# Reading a Mixed Surface: A Two-Helix Binder on Elongation Factor P Hydroxylase

## The chemical problem

The target is elongation factor P hydroxylase from Gammaproteobacteria, an enzyme that hydroxylates a modified lysine on elongation factor P. The site is a mixed one. Greasy and aromatic side chains lie close to acidic ones, a few basic residues sit to one side, and loops expose backbone groups that can take hydrogen bonds. A binder must therefore match oil with oil and charge with opposite charge over a short distance.

The binder is a 64-residue miniprotein that meets this surface with two helices. Structures and outcomes alike are computed estimates, and only experiments could confirm them.

Target sequence: MSHAYQDLIKIFNDTFFAEYNTKLELGNDEPIYLPADDAVPYHRIVFARGFYASAMHEIAHWCVAGPQRRLLEDFGYWYEPDGRTEQVQAEFEKVEIRPQAYEWILSLSAGFPFTVSCDNLNGDFEPDRLAFMAKVHQEVVRIFEQGIPPRVEQLSQALREFYQVPELQLCQFEVK

Starting binder sequence: QQEFVEFMAAMIKLMQKMFPQFMKELKKNGASKKDLKKLKRQFKRMMKFLFIKLDEEEEELEDQ

In the starting model, binder helix 1 lies along target residues Gln68, Leu72 and Glu73. Binder helix 2 runs from the Phe75–Trp78 loop past Arg69 to Pro67 and Arg98. Each variant below is compared with the working design, which is the best binder so far.

## The Pro67–Gln68 corner

The Glu58Lys variant is compared with the working design, and its predicted binding is judged far worse. Glu58, near the end of binder helix 2, packs on target Pro67 and Gln68, and its side chain hydrogen-bonds to the backbone of Gln68. With lysine there, the model finds no placement it can trust, so there are no new contacts to read. A likely reason is that the swap replaces a negative charge with a positive one near target Arg69 and Arg98. The working design keeps Glu58.

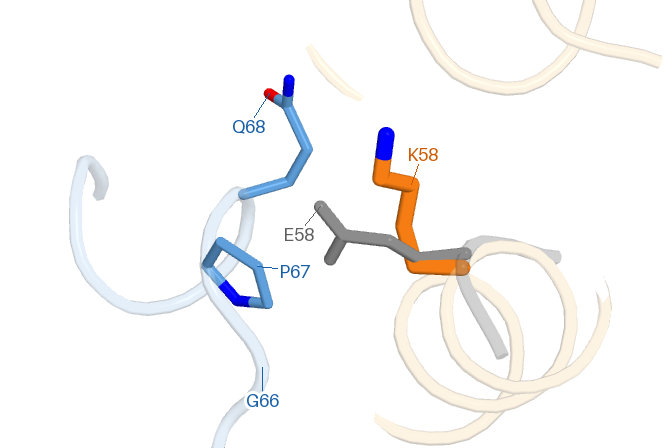
Glu58Lys in close-up, with the old side chain gray, the new one orange and target residues Gly66, Pro67 and Gln68 blue. The close-ups each come from a single predicted structure, whose polar contacts are dashed; a bond that most other predictions lack is treated as absent in the text.

Lys13Met + Glu58Leu is predicted to hurt binding badly. Lys13, on binder helix 1, rests against target Leu72, while Glu58 holds the corner just described. The complex again has no reliable modelled arrangement. Leucine cannot form the side-chain hydrogen bond that glutamate makes to Gln68, which may contribute, but the pair does not show how much Lys13Met matters. Neither swap is kept.

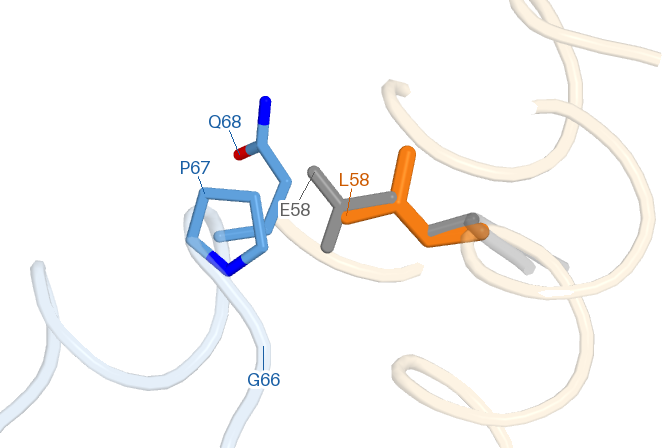
The Glu58Leu swap beside target residues Gly66, Pro67 and Gln68.

## The middle of helix 2 and the Arg69 side

Against the working design, Arg45Lys + Phe51His likely loses on predicted binding. Arg45 of the binder starts out packed on target Trp78; Lys45 makes only slight contact with Val88 and Glu91. His51 still covers Arg69, Leu72 and Asp74, as Phe51 did, and adds a side-chain hydrogen bond to the backbone of Glu73. Losing the Trp78 contact is a plausible cause, though the two swaps are not separated. The working design is unchanged.

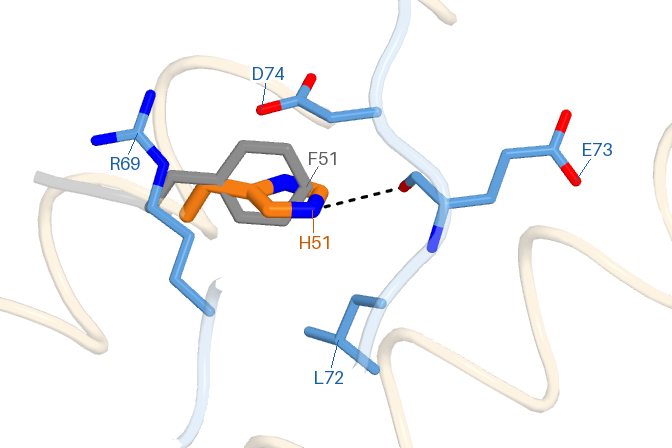
Phe51His with target residues Arg69, Leu72, Glu73 and Asp74.

Once Lys13Ala + Asp55Glu is made, the predicted interaction with the target is severely undermined. Asp55, on binder helix 2, has a dense set of contacts: it packs on Ala65 and Arg69, forms a salt bridge with Arg69, and hydrogen-bonds through its side chain to the backbone of Gly66. Glutamate keeps the charge but is longer, and that length may not suit so close a fit. No dependable pose emerges to test the idea, and Lys13Ala also removes a side chain that touched Leu72. Both original residues stay.

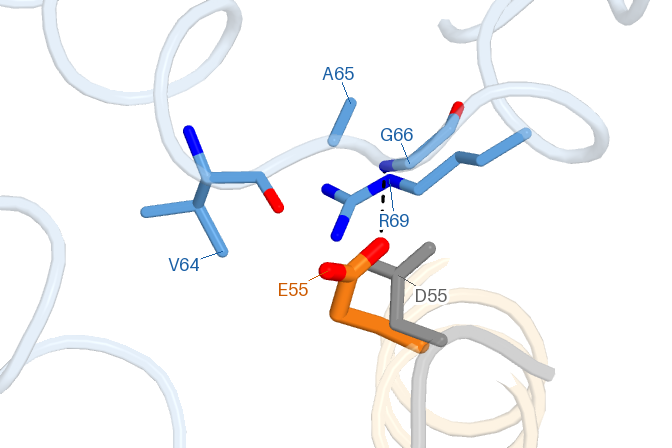
Asp55Glu with target residues Val64, Ala65, Gly66 and Arg69.

## The acidic loop

Binding to the target is what is examined for the Pro20Lys + Arg41Lys variant, and the predicted result is a gain over the working design. Pro20, at the end of binder helix 1, has no steady target contact, whereas Lys20 forms a salt bridge with Glu73. On helix 2, Arg41 packs on Pro81, whereas Lys41 pairs with Asp82. The likely benefit is two positive side chains facing two negative ones, although the share due to each is unknown. Both swaps are carried forward.

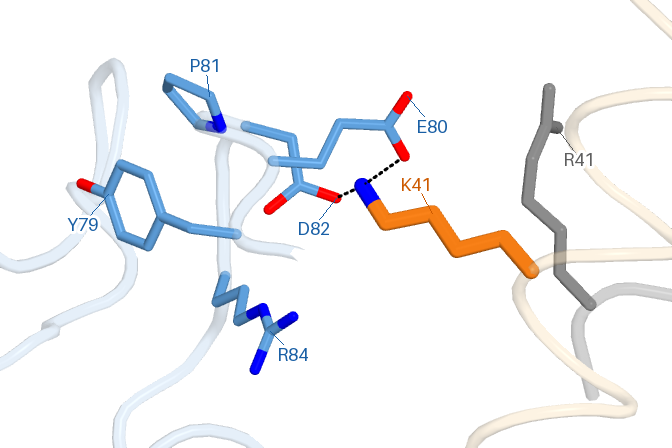
Arg41Lys with target residues Tyr79, Glu80, Pro81, Asp82 and Arg84.

## Along the face of helix 2

If Lys44Asn + Leu54Val is made, the binder is predicted to bind the target about equally well. Asn44 still packs on target Phe75, as Lys44 did. Val54 touches Gln68 and Arg69 more lightly than Leu54, but it remains hydrophobic, which may be why the smaller side chain is tolerated. With no gain to bank, the working design retains Lys44 and Leu54.

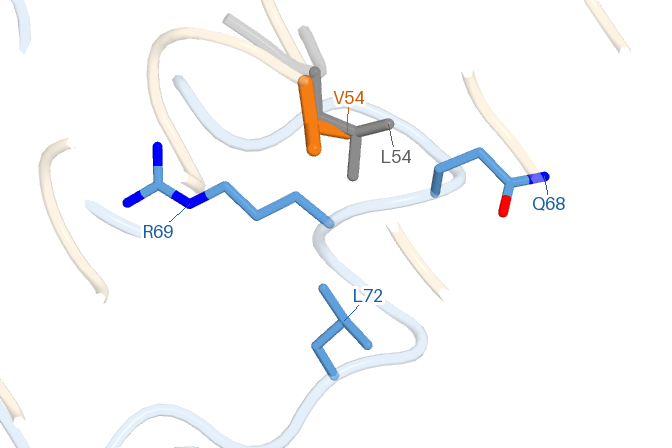
Leu54Val with target residues Gln68, Arg69 and Leu72.

The Ile12Arg + Phe43Leu variant is scored against the working design, and its predicted binding is judged far worse. Ile12, on binder helix 1, packs on target Leu72; Phe43, on helix 2, packs on Phe75. The model offers no believable placement for the altered binder. Putting a charged side chain against Leu72 is a reasonable suspect, but Phe43Leu changes a second hydrophobic contact at the same time. The working design keeps both original residues.

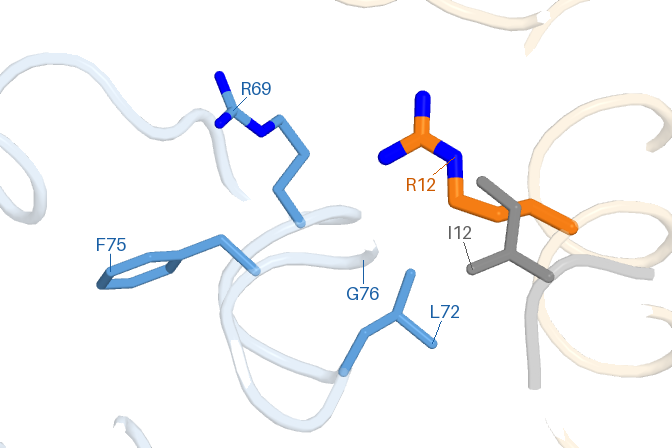
Ile12Arg with target residues Arg69, Leu72, Phe75 and Gly76.

Lys48Met is predicted to be roughly neutral for binding. In the current working design, Lys48 of helix 2 packs on target Tyr77 and Val95, no longer showing the Asp74 salt bridge of the starting model. Met48 keeps the Val95 contact and loses the one to Tyr77. A flexible hydrophobic side chain plausibly suits Val95 well enough to offset the loss. The swap is not adopted here.

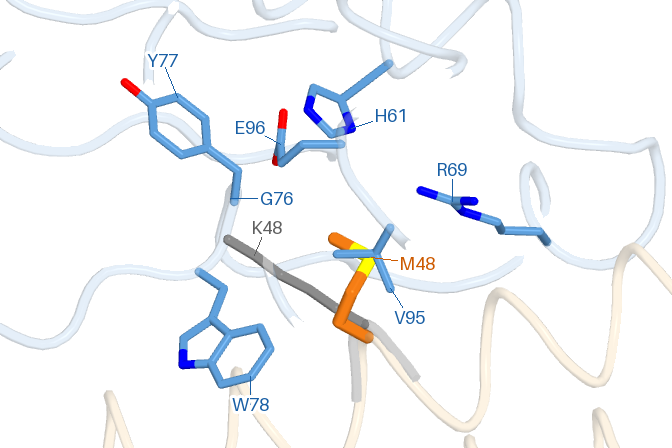
Lys48Met with target residues His61, Arg69, Gly76, Tyr77, Trp78, Val95 and Glu96.

Against the working design, Ala9Asn + Lys41Arg likely loses on predicted binding. Asn9, on helix 1, hydrogen-bonds to both the side chain and backbone of target Gln68 and packs on Leu72, where Ala9 had only light contact. Arg41 gives up the salt bridge with Asp82, but packs on Tyr79 and Pro81 and hydrogen-bonds to the backbone of Tyr79. On paper the contacts look richer, so they do not explain the loss. Ala9 and Lys41 remain.

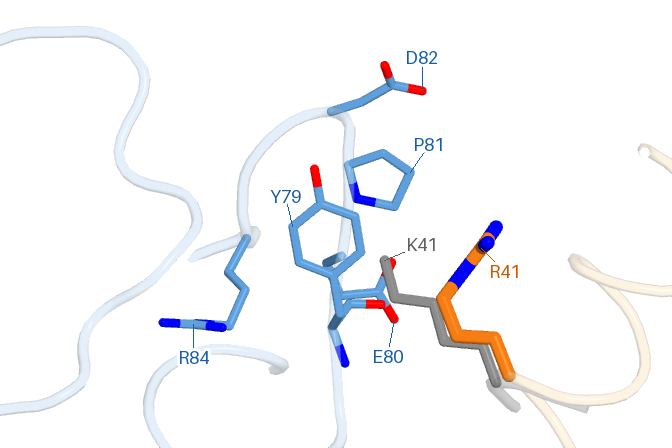
Lys41Arg with target residues Tyr79, Glu80, Pro81, Asp82 and Arg84.

## Back to the corner, then the Glu91 ridge

Once Glu58Met is made, the predicted interaction with the target is undermined. Met58 still packs on Gln68, but the contact with Pro67 and the hydrogen bond to the Gln68 backbone are gone. The neighboring salt bridge between binder Glu59 and target Arg98 also disappears. Since this swap stands alone, it suggests that hydrophobic bulk does not replace glutamate's polar contact. Glu58 stays.

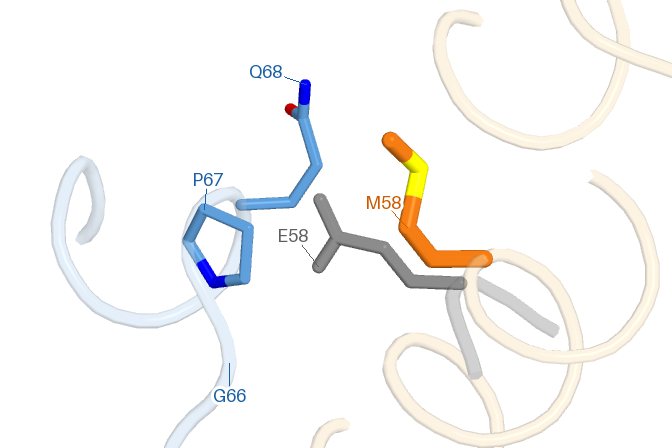
Glu58Met with target residues Gly66, Pro67 and Gln68.

Binding to the target is what is examined for the Lys48Met + Phe49Leu variant, and the predicted result is a gain over the working design. Met48 packs on Trp78 and Val95. Phe49 had no steady contact, while Leu49 packs on Glu91, and nearby Ile52 of the binder now also touches Lys94. The Glu59–Arg98 salt bridge is lost. Because Lys48Met alone was about neutral, the improvement probably depends on Phe49Leu, either by itself or in combination; leucine's smaller side chain may fit better here. Both swaps join the working design.

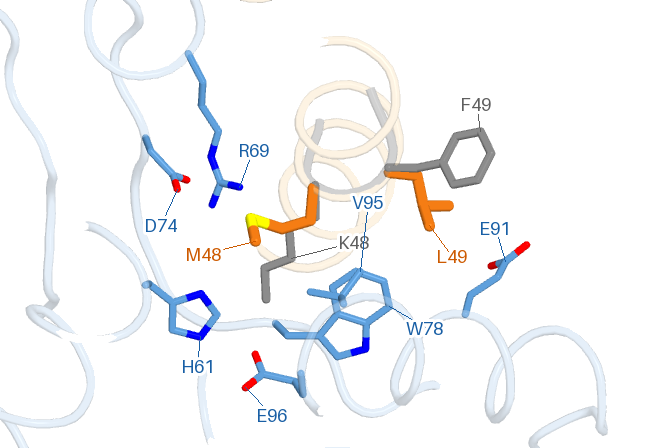
Lys48Met and Phe49Leu with target residues His61, Arg69, Asp74, Trp78, Glu91, Val95 and Glu96.

If Arg45Ala + Leu54Ser is made, the binder is predicted to bind the target far worse. Arg45 now packs on Trp78 and forms a salt bridge with Glu91, while Leu54 packs on Gln68 and Arg69. The variant yields no pose worth interpreting. Alanine has neither the reach nor the charge of arginine, and that probably matters, but the small, polar Ser54 could be equally to blame. The working design is left alone.

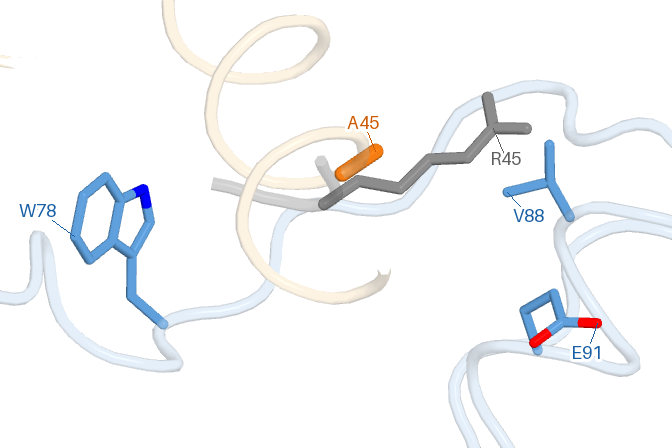
Arg45Ala with target residues Trp78, Val88 and Glu91.

## Around Leu72

The Ile12Gln + Phe51Val variant is scored against the working design, and its predicted binding is judged far worse. Gln12 still packs on target Leu72. Val51 keeps only Arg69, losing Leu72 and Asp74. New contacts arise elsewhere: Gln16 packs on Glu73, Lys41 pairs with Glu80, and Glu59 pairs with Arg98. They do not rescue the result, perhaps because valine is too small to cover what phenylalanine covered. The polar swap at position 12 may also contribute, and neither is kept.

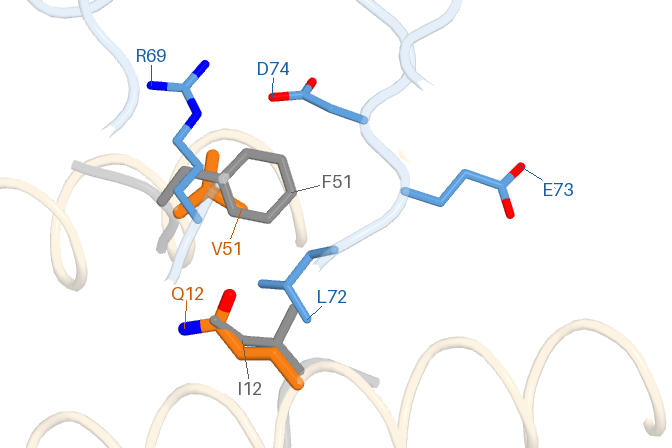
Ile12Gln and Phe51Val with target residues Arg69, Leu72, Glu73 and Asp74.

## Helix 2 from Trp78 to Gln68

Arg45Trp + Glu58Lys is predicted to hurt binding badly. Trp45 packs on Val88, Glu91 and Phe92, but loses Trp78 and the salt bridge with Glu91. Lys58 touches Gln68 without the former hydrogen bond. The whole binder shifts, and Leu49 and Ile52 lose their contacts with Glu91 and Lys94. Removing two well-placed charges is a likely factor, and Glu58Lys was already strongly unfavorable alone. The working design keeps Arg45 and Glu58.

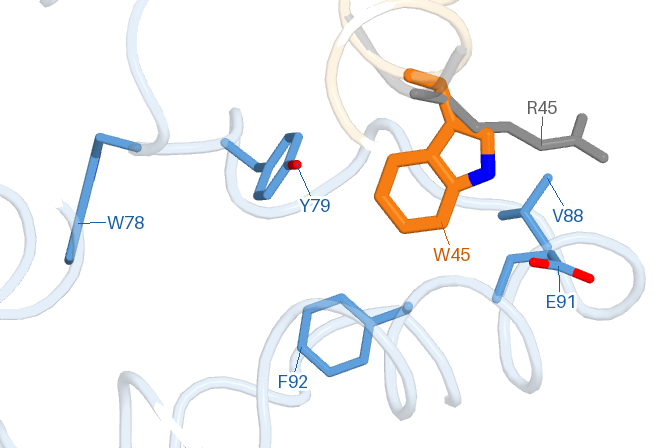
Arg45Trp with target residues Trp78, Tyr79, Val88, Glu91 and Phe92.

Against the working design, Lys37Glu + Leu54Glu likely loses on predicted binding, and by a wide margin. Lys37 has no steady target contact, while Leu54 packs on Gln68 and Arg69. The model cannot place this variant with confidence. Glu54 might have been expected to attract Arg69, yet a charged side chain probably replaces leucine's hydrophobic packing poorly. Lys37Glu's part is unresolved, and both residues revert.

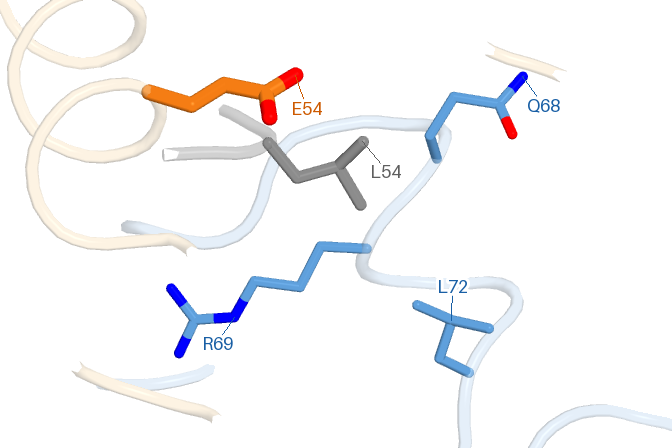
Leu54Glu laid onto the earlier design's pose, with target residues Gln68, Arg69 and Leu72.

## Helix 1 over Glu73

Once Gln16Ile is made, the predicted interaction with the target is strengthened. Gln16 had a side-chain hydrogen bond to the backbone of Glu73; Ile16 only grazes Leu72 and Glu73. Ala9, one face of the helix away, now packs on Gln68. These contacts do not account for the gain, since a hydrogen bond is exchanged for very little. The swap is nevertheless carried forward.

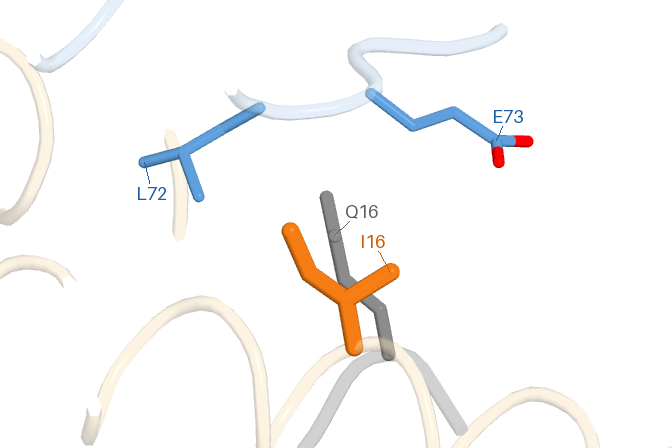
Gln16Ile with target residues Leu72 and Glu73.

## The Trp78–Lys94 stretch

Binding to the target is what is examined for the Glu6Ile + Arg45Tyr variant, and the predicted result is a loss relative to the working design. Glu6 barely met Gln68, and Ile6 has no steady contact. Tyr45 packs on Tyr79 and Glu91, but gives up Trp78 and the salt bridge. An aromatic ring without a positive charge is probably a poor substitute beside Glu91. Both swaps are dropped.

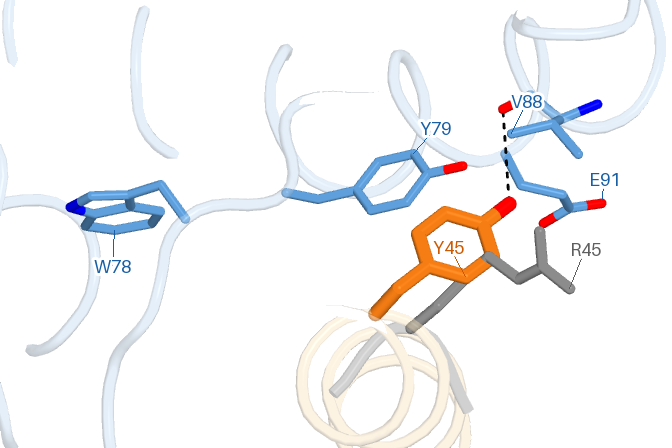
Arg45Tyr with target residues Trp78, Tyr79, Val88 and Glu91.

If Leu39Val + Ile52Tyr is made, the binder is predicted to bind the target worse. Position 39 has no steady target contact before or after. Tyr52 packs on Lys94 and Val95, just as Ile52 did. Elsewhere, Arg45 adds Val88, and Lys44 exchanges its salt bridge with Asp74 for one with Glu30. The contacts give no clear reason for the loss, and the working design stands.

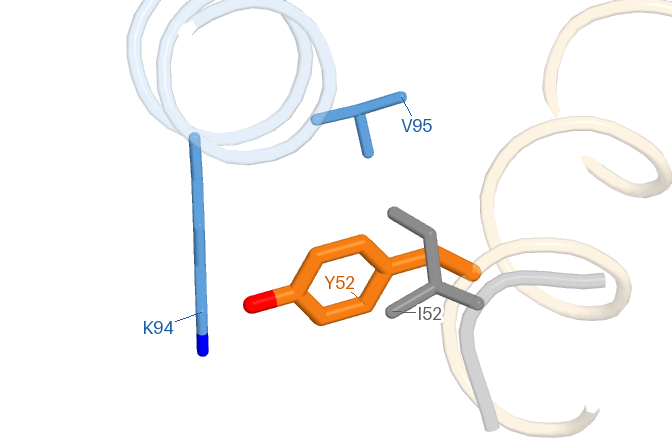
Ile52Tyr with target residues Lys94 and Val95.

The Arg45Tyr + Ile52Tyr variant is scored against the working design, and its predicted binding is judged worse. Tyr45 packs on Val88 and Glu91, again without Trp78 or the salt bridge, while Tyr52 keeps Lys94 and Val95. Met48 gains Phe92 and Glu58 gains Gly66, but Lys44 loses both Asp74 and Trp78. The loss of positive charge at position 45 is a plausible contributor. Arg45 and Ile52 are retained.

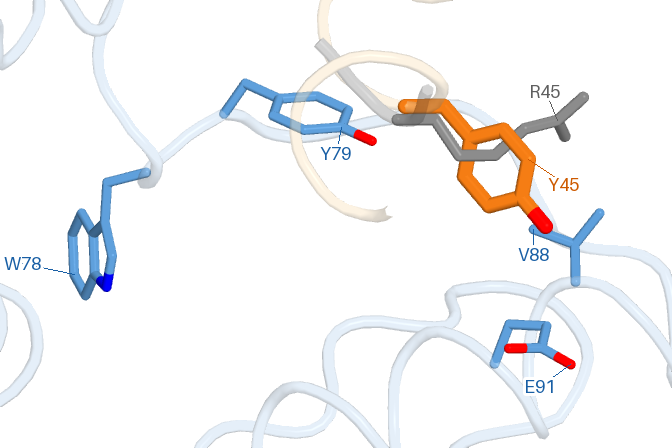
Arg45Tyr with target residues Trp78, Tyr79, Val88 and Glu91.

## The complete interface

The best design overall carries Pro20Lys, Arg41Lys, Lys48Met, Phe49Leu and Gln16Ile, and is predicted to bind far better than the starting binder.

Final binder sequence: QQEFVEFMAAMIKLMIKMFKQFMKELKKNGASKKDLKKLKKQFKRMMMLLFIKLDEEEEELEDQ

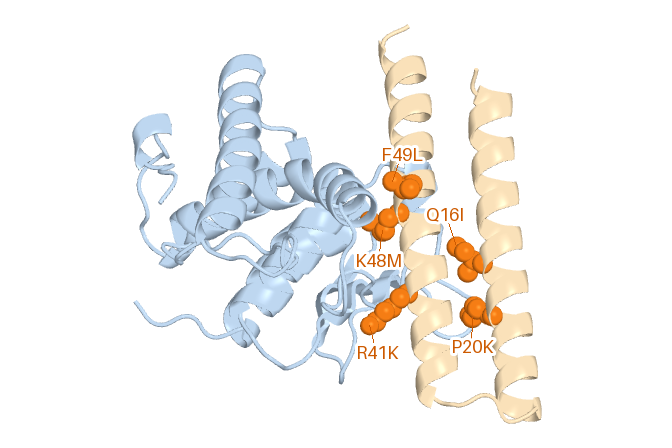
The whole final complex, with the target pale blue, the binder pale orange and the side chains that differ from the start shown as orange spheres.

## What this target wants from a binder

The predictions favor glutamate at binder position 58, where its side chain hydrogen-bonds to the backbone of target Gln68. Lysine and methionine both lose when tested alone, and leucine loses as part of a pair. Aspartate at 55, which engages Arg69 and Gly66, also looks worth keeping, though its one replacement came with another swap.

Facing the acidic residues, the predictions favor positive side chains: Lys20 toward Glu73, Lys41 toward Glu80 or Asp82, and Arg45 between Trp78 and Glu91. Every replacement tried at 45 loses, whether lysine, alanine, tryptophan or tyrosine, but always alongside another swap.

Hydrophobic residues appear to suit the greasy patches: Ile12 on Leu72, Phe51 across Arg69 and Leu72, and Leu54 by Gln68 and Arg69. Valine is tolerated at 54, while variants with serine or glutamate there fare far worse. Leu49 seems preferable to phenylalanine, Met48 is acceptable near Val95, and Ile16 helps for reasons the contacts leave open.

The predictions advise against polar or charged swaps at 12 and 54, loss of the acid at 58, and tyrosine at 52, with the evidence at 12, 52 and 54 coming only from paired swaps. They also caution against counting contacts: several variants gain new ones and are still predicted to bind less well.